# Side-chain changes in a nanobody designed against chemosensory protein B 38b

The target was chemosensory protein B 38b from the melanogaster group.

Target sequence: MIRGLVILVLALANTWATDYNALIDDEGIYVKCSEAPAGTLGPRDVFNIDNMVMHMEPEGIYVSGNMTVKLNFLPSDRISARFSVMHYERGSWQPTMFNLHSPNFCEVMFDEDQYWFKYWFRYIRNKEEIREKCLKVKDTVLVYDEFLMVLHLENVNTSNLQGRYKAVITLEAFDEHNVRRPSSLCVEIRGDLERVT

Starting nanobody, numbered sequentially along the chain: EVQLVESGGGLVQPGGSLTLSCAASGFTFSSSNLAWYRQAPGKKRELVAFIDSDGSTFYMDSVKGRFTISRDNAKNSVYLQMNSLRAEDTAVYYCAAKPSNSLFLSWGQGTLVTVSS

The predicted pose of the binder on its target:
Amino acid sequence: MIRGLVILVLALANTWATDYNALIDDEGIYVKCSEAPAGTLGPRDVFNIDNMVMHMEPEGIYVSGNMTVKLNFLPSDRISARFSVMHYERGSWQPTMFNLHSPNFCEVMFDEDQYWFKYWFRYIRNKEEIREKCLKVKDTVLVYDEFLMVLHLENVNTSNLQGRYKAVITLEAFDEHNVRRPSSLCVEIRGDLERVT
Amino acid sequence: EVQLVESGGGLVQPGGSLTLSCAASGFTFSSSNLAWYRQAPGKKRELVAFIDSDGSTFYMDSVKGRFTISRDNAKNSVYLQMNSLRAEDTAVYYCAAKPSNSLFLSWGQGTLVTVSS
């Protein structure tokens, strides 16, 4: 009876879950936001990515290489990060509840519980150097061993995620008086979610 | 174990008001994003409103000005104040949470709201 009840509960959970594939646009993952305020920087303004290698395959995106910091900030400067997922509906981009604000990102960049770590920052070889310098020291090199960014979402229990989406990543620097520096970064990654089953 | 328990649904006349409540446990509420979804018979589940951990809100167009989402971090609760209700607001309303360390939503069981004369 207990074994049968556990199986029934698991079966009910599975009837709500669905898998999705993310299909990233050909422009890839180093795209400046199209709808950002004037003076907003793109990824190529903040990082030299000429030595980054990226190629798309059916199982995901293979990434490797060197990313070099191009801007300088003071050690006392605070880096604020925001990750937002937008859904394209009825002719415009709509916010979703899949957003996260990290007002002091340098302190949590390598937090193993966070998905920015799981999908990107864990693959930095020279983590201890980057933990100390964060993204604040010009000419610092982030060294990436080859990894696969998996574009498959398993066991999603949200009703029908199929559609067109973009991820918006913003970085802002603030001085010790909480005044925003002009060097704001916005990265935009567009794609589609397609139901697998 | 994440738990979300909705209450406050019921039968109401057009133009009336209801307050939905959702009591949460099993995760860090103050750092989580909270939402109300609804599903009408024969329609797909849709996002009604959300409130993030910073207190910023979003509303779908058809409920703007009529519905208000709020949160009480001391009580681990999220609310939906629904005013000027219309027949098209009839649906099962679901509370949802996205904890900061999860890629998945957690769902309540739902509470039925019926707007009928």

All structures and effects on binding were computed rather than measured, and are best read as plausible estimates.

## 1. F50Y, K98A, S100T and F104M

In the starting binder, the first reference, F50 lay against target P95, T96 and M97, K98 against target F98, and F104 against target V156, while S100 made only glancing contact. Together, the changes appeared to impair predicted binding. The variant could not be placed reliably on the target, leaving the cause unclear.

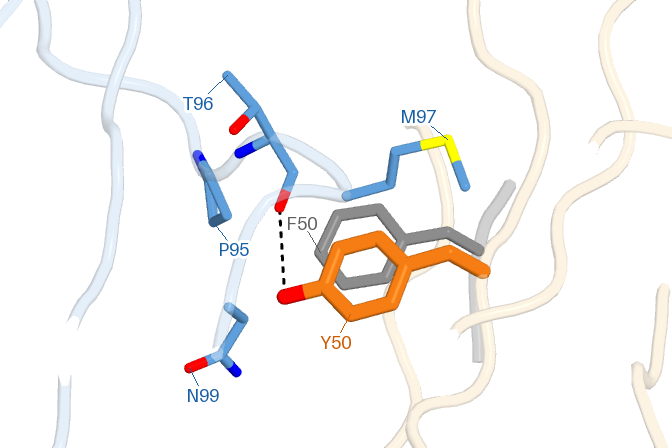
F50Y near target P95, T96 and M97, with the old side chain gray, the new one orange and target residues blue. Dashes in these pictures mark polar contacts in a single prediction; a bond that most other predictions lack is treated as absent in the text.

## 2. L34M, F58Y, K98L and L103I

Binder L34 grazed target M97, F58 rested on target P95, K98 on target F98, and L103 on target Y115 and Y119. Should the binder carry these changes, its affinity was expected to fall. No dependable arrangement of the complex emerged, and the starting design remained the reference.

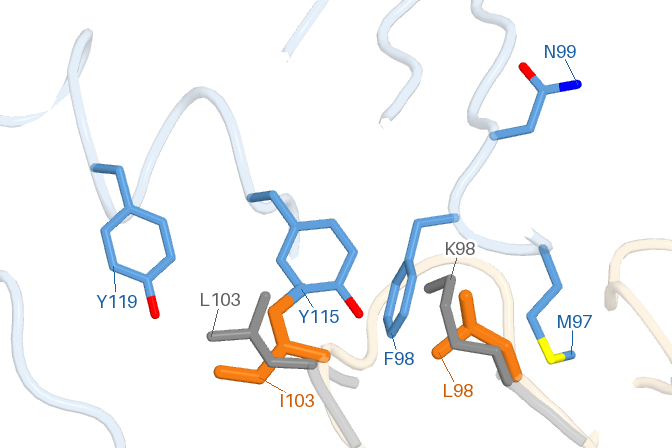
L103I and K98L near target F98, Y115 and Y119.

## 3. S100Q

Binder S100, in CDR3, only brushed target L100, Q114 and Y115. Introduced into the reference, S100Q produced a predicted gain in binding and was retained. The glutamine packed against target L100, suggesting that its greater length bridged a gap left by serine.

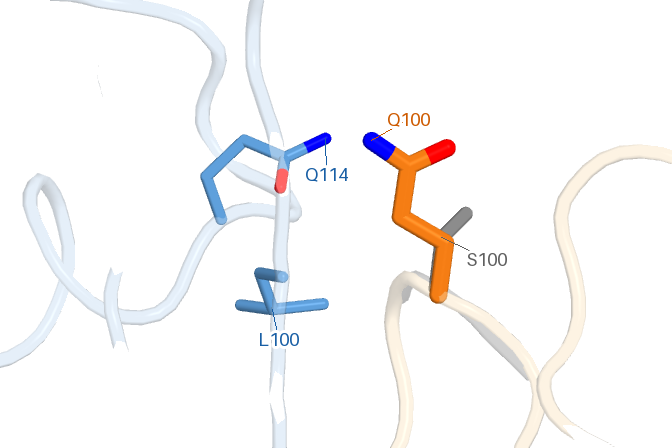
S100Q beside target L100 and Q114.

## 4. S102R, F104N and L105F

In CDR3, the backbone of S102 hydrogen-bonded to target Y115, and F104 lay across target E154, N155 and V156. Binder L105 contacted target M97, F98 and T158, with a backbone hydrogen bond to target N157. Carrying all three changes, the binder was greatly improved in modelled binding and became the reference.

Binder R102 and F105 preserved their predecessors' contacts, while N104 hydrogen-bonded to the target backbone at N155 and N157. Binder L103 gained packing against target F98 and L153, although framework Y37 lost its packing against target M97. The new hydrogen bonds and an aromatic ring on the hydrophobic patch may both have helped, but no change was isolated.

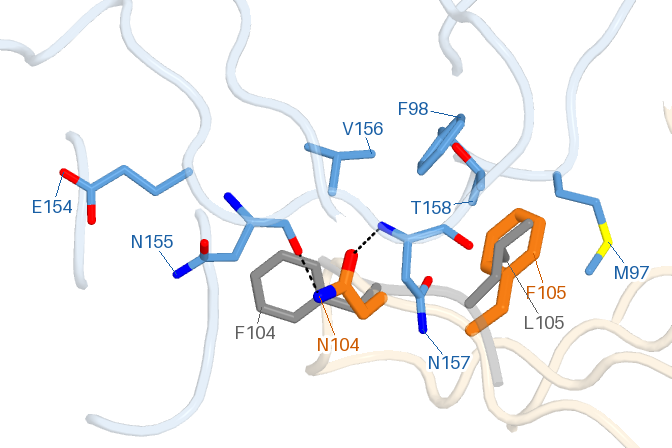
L105F and F104N near target M97, F98 and E154 to T158.

## 5. Q100G, R102S and L103I

Binder Q100 rested on target L100, the backbones of R102 and L103 bonded to target Y115, and L103 also met target F98 and L153. In the model, the changes left the binder much worse at binding. Binder I103 kept leucine's contacts, but G100 and S102 scarcely reached their partners. These losses probably outweighed a new salt bridge between binder D52 and target R82.

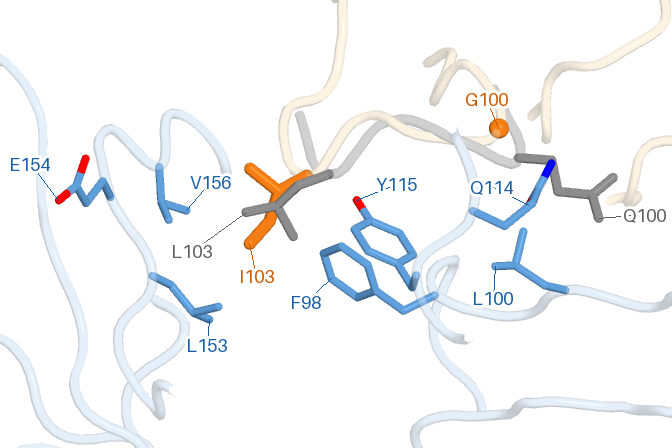
L103I and Q100G near target F98, L100, Y115 and L153.

## 6. N33Q, A97G, R102S and L103I

In CDR1, N33 hydrogen-bonded to the target backbone at M97 and N99. Binder A97 grazed target M97, while R102 and L103 bonded to target Y115. The predicted effect was a large decrease in binding. Binder Q33 preserved the bonds to the target backbone, but both bonds to target Y115 disappeared and I103 no longer packed against target F98 or L153, suggesting a loosened CDR3.

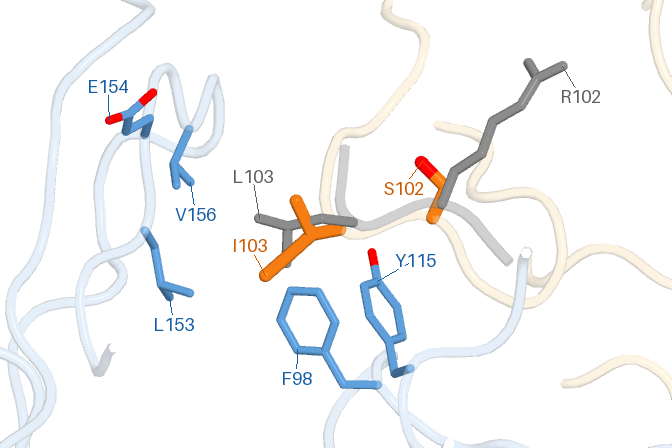
L103I and R102S near target F98, Y115 and L153.

## 7. L34N, L103I and N104D

Binder L34 brushed target M97, L103 met target F98, Y115 and L153, and N104 bonded to the target backbone at N155 and N157. The changes appeared to impair computed binding severely. Binder I103 kept only target Y115, and D104 lost both hydrogen bonds. Unlike asparagine, aspartate has no side-chain donor for a backbone carbonyl, which plausibly contributed.

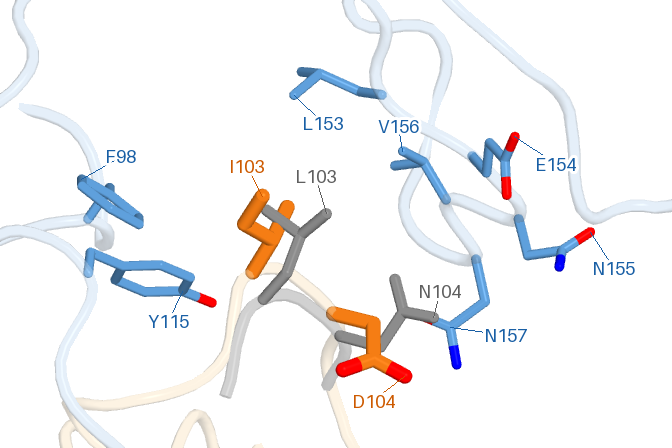
L103I and N104D near target Y115, N155 and N157.

## 8. K98L

Binder K98, in CDR3, lay against target M97 and F98. With leucine in its place, affinity was predicted to fall. Leucine kept both contacts and binder D52 gained a hydrogen bond to target N99, but binder L103 lost its packing against target F98. The cost may therefore have been indirect and dependent on the surrounding loop.

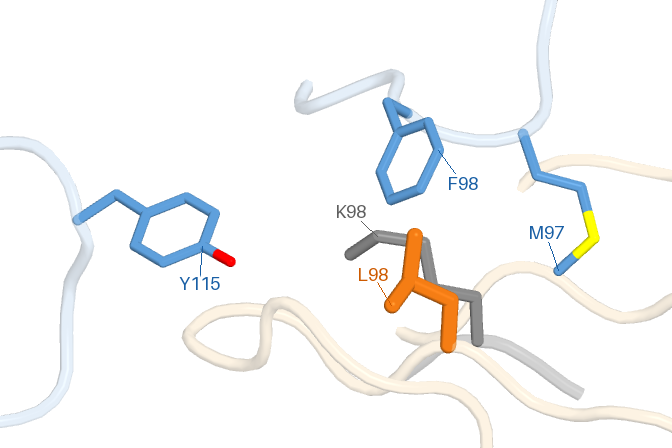
K98L beside target M97, F98 and Y115.

## 9. L34V, F50M and N101G

In CDR2, F50 covered target P95, T96 and M97, while binder L34 grazed target M97 and N101 rested on target D113. Introduced into the reference, the changes produced a large loss in predicted binding. Binder M50 gave up target P95 and G101 made only faint contacts. Reduced packing was a possible cause, despite new bonds from binder D52 to target R82 and N99.

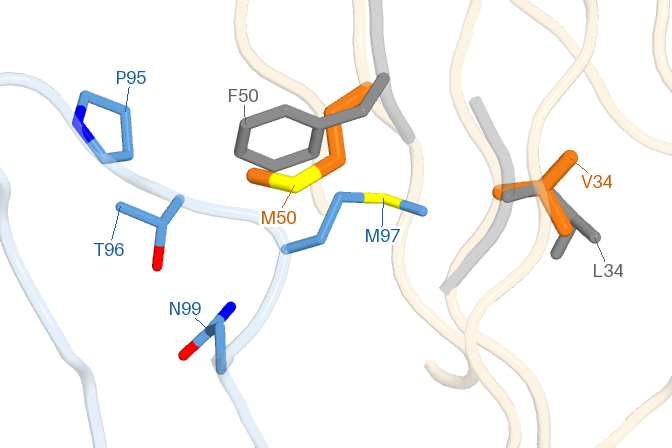
F50M and L34V near target P95, T96 and M97.

## 10. N33D, F58M, L103G and N104S

Binder N33 and N104 both bonded to the target backbone, while F58 lay on target P95 and L103 on target F98 and L153. Carrying these changes, the binder was strongly impaired in modelled binding. Its position on the target was uncertain, though removing two amide donors and two packing groups at once may have been too costly.

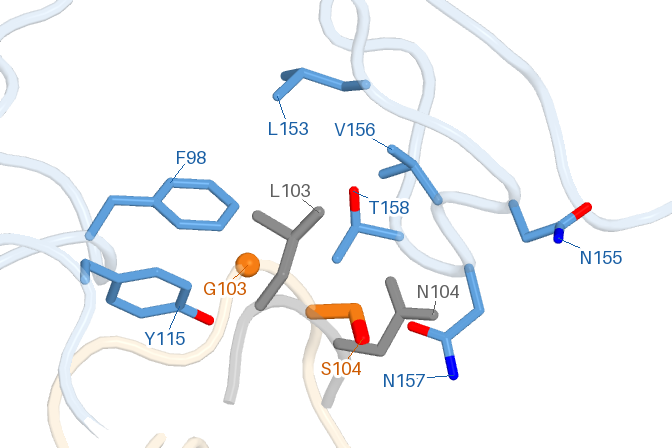
L103G and N104S, overlaid on the reference pose, near target F98, L153, N155 and N157.

## 11. L34M, F58Y and F105Y

Binder L34 skimmed target M97, F58 contacted target P95, and F105 sat against target M97, F98 and T158. In the model, this variant appeared far worse at binding. Binder Y105 kept the earlier contacts and Y58 added a hydrogen bond to target Q94, so the contacts did not explain the loss.

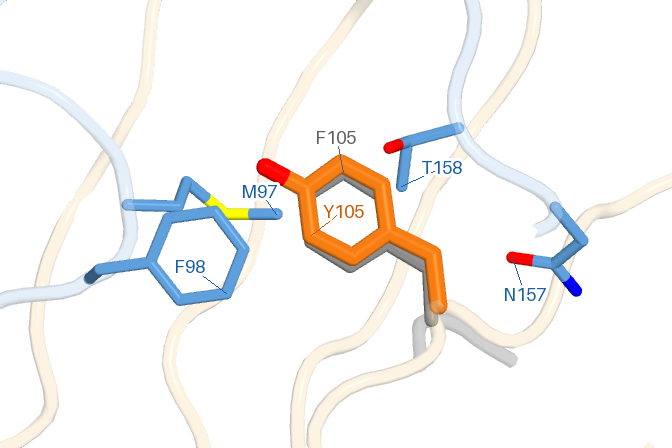
F105Y beside target M97, F98, N157 and T158.

## 12. F50R

The ring of binder F50 spanned target P95, T96 and M97. The computed effect of arginine here was a large decrease in binding. It hydrogen-bonded to the backbone of target T96 but packed only against M97, and binder L103 lost target L153. A flexible, charged side chain was apparently a poor substitute for a broad nonpolar face.

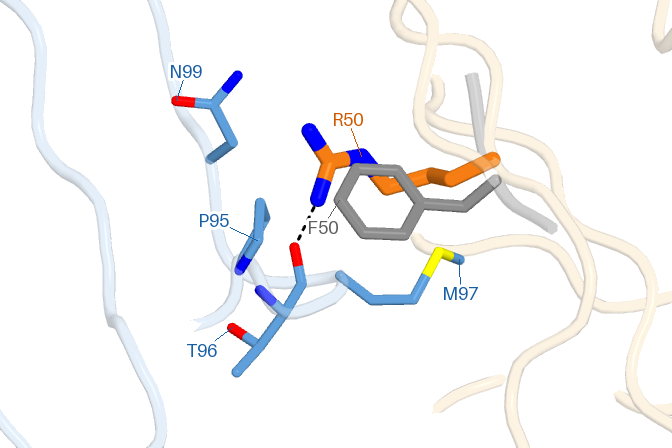
F50R beside target P95, T96 and M97.

## 13. D52Q, K98M and L103M

Binder D52 lightly touched target N99, K98 met target M97 and F98, and L103 met target F98, Y115 and L153. The changes appeared to weaken predicted binding greatly. Binder Q52 bonded to target N99 and M98 reached target L100, but M103 kept only target Y115. The binder also shifted, breaking the bonds from its D54 to target R82 and H101, which probably outweighed the gains.

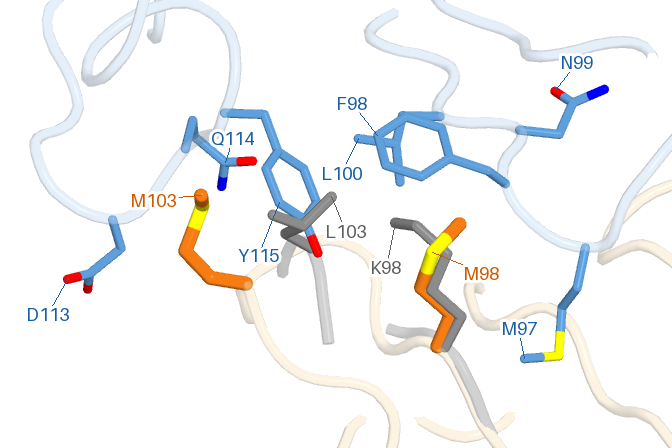
L103M and K98M near target F98, L100 and Y115, with the old binder overlaid on the new pose.

## 14. D54I, F58M and N104D

In CDR2, D54 formed a salt bridge with target R82 and a hydrogen bond with target H101. Binder F58 contacted target P95, and N104 bonded to target N155 and N157. Should the binder carry these changes, its affinity was expected to fall sharply. No reliable complex was obtained, but isoleucine could not have supplied aspartate's polar bonds.

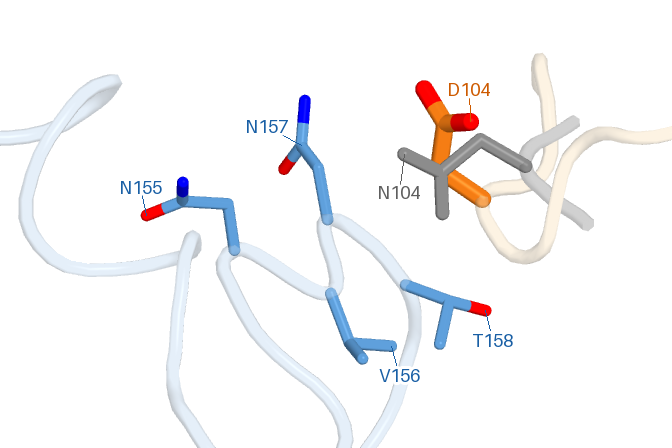
N104D beside target N155, V156 and N157.

## 15. L34M, K98L, N101G and L103I

Binder L34 grazed target M97, K98 lay on target M97 and F98, N101 on target D113, and L103 on target F98 and L153. Introduced together, the changes produced a predicted gain in binding, and the variant became the reference.

The backbone of binder G101 bonded to target K118, and binder Q100 gained packing and a hydrogen bond with target D113, although I103 retained little contact. Each change had appeared in a losing variant, K98L on its own, so their value seemed to depend on context. Glycine may have let CDR3 settle differently, but its contribution was not isolated.

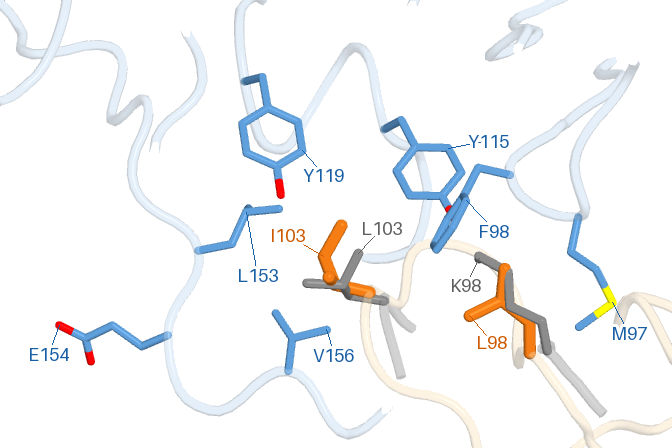
L103I and K98L near target M97, F98, Y115 and Y119.

## 16. N33M, F50V, L98W and G101W

Binder N33 bonded to target M97 and N99, F50 covered target P95 to M97, L98 met target M97 and F98, and G101 bonded to target K118. Carrying these changes, the binder was predicted to bind far less well. It could not be positioned with confidence, so crowding by two tryptophans remained only a conjecture.

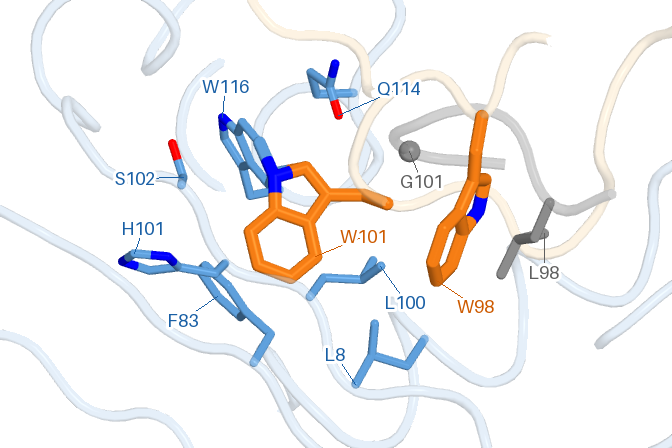
G101W and L98W with target L100, H101, Q114 and W116.

## 17. Q100Y

Binder Q100 lay against target L100 and D113 and hydrogen-bonded to the latter. In the model, tyrosine left the binder worse at binding. It bonded to target D111 and Q114 instead, which suggested that these new partners did not compensate for those that glutamine had reached.

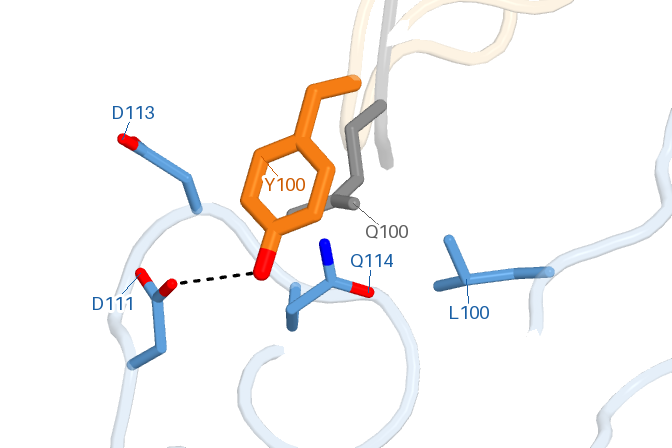
Q100Y near target L100, D111, D113 and Q114.

## The resulting design and the target's preferences

Variant 15 was the best overall, with a confidently modelled interface and far better predicted binding than the start. It carried L34M, K98L, S100Q, N101G, S102R, L103I, F104N and L105F.

Final sequence: EVQLVESGGGLVQPGGSLTLSCAASGFTFSSSNMAWYRQAPGKKRELVAFIDSDGSTFYMDSVKGRFTISRDNAKNSVYLQMNSLRAEDTAVYYCAALPQGRINFSWGQGTLVTVSS

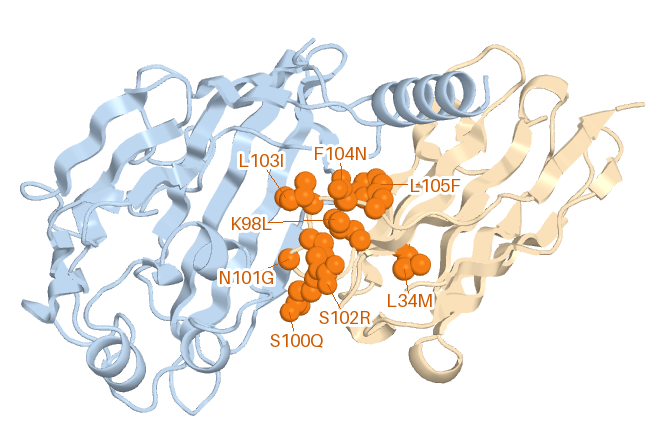
The final complex, with the target pale blue, the binder pale orange and side chains that differ from the start as orange spheres.

The predictions favored nonpolar cover over target P95 to F98, supplied by binder A35, F50, F58, L98 and F105. Around this patch they favored asparagines at binder positions 33 and 104 to bond with the target backbone, and aspartate at 54 to meet target R82 and H101. Binder Q100 reached target L100 and D113, the backbones of G101 and R102 engaged target K118 and Y115, and framework W107 bonded to target N157.

Single changes supported phenylalanine over arginine at binder position 50, and glutamine over serine or tyrosine at 100, whereas leucine at 98 was favored only alongside other changes. Less conclusively, the combined variants argued against replacing binder N33, D54 or F58, and against serine at 102, aspartate at 104 or tyrosine at 105. An added hydrogen bond was no assurance of better predicted binding, particularly when it came at the expense of existing packing.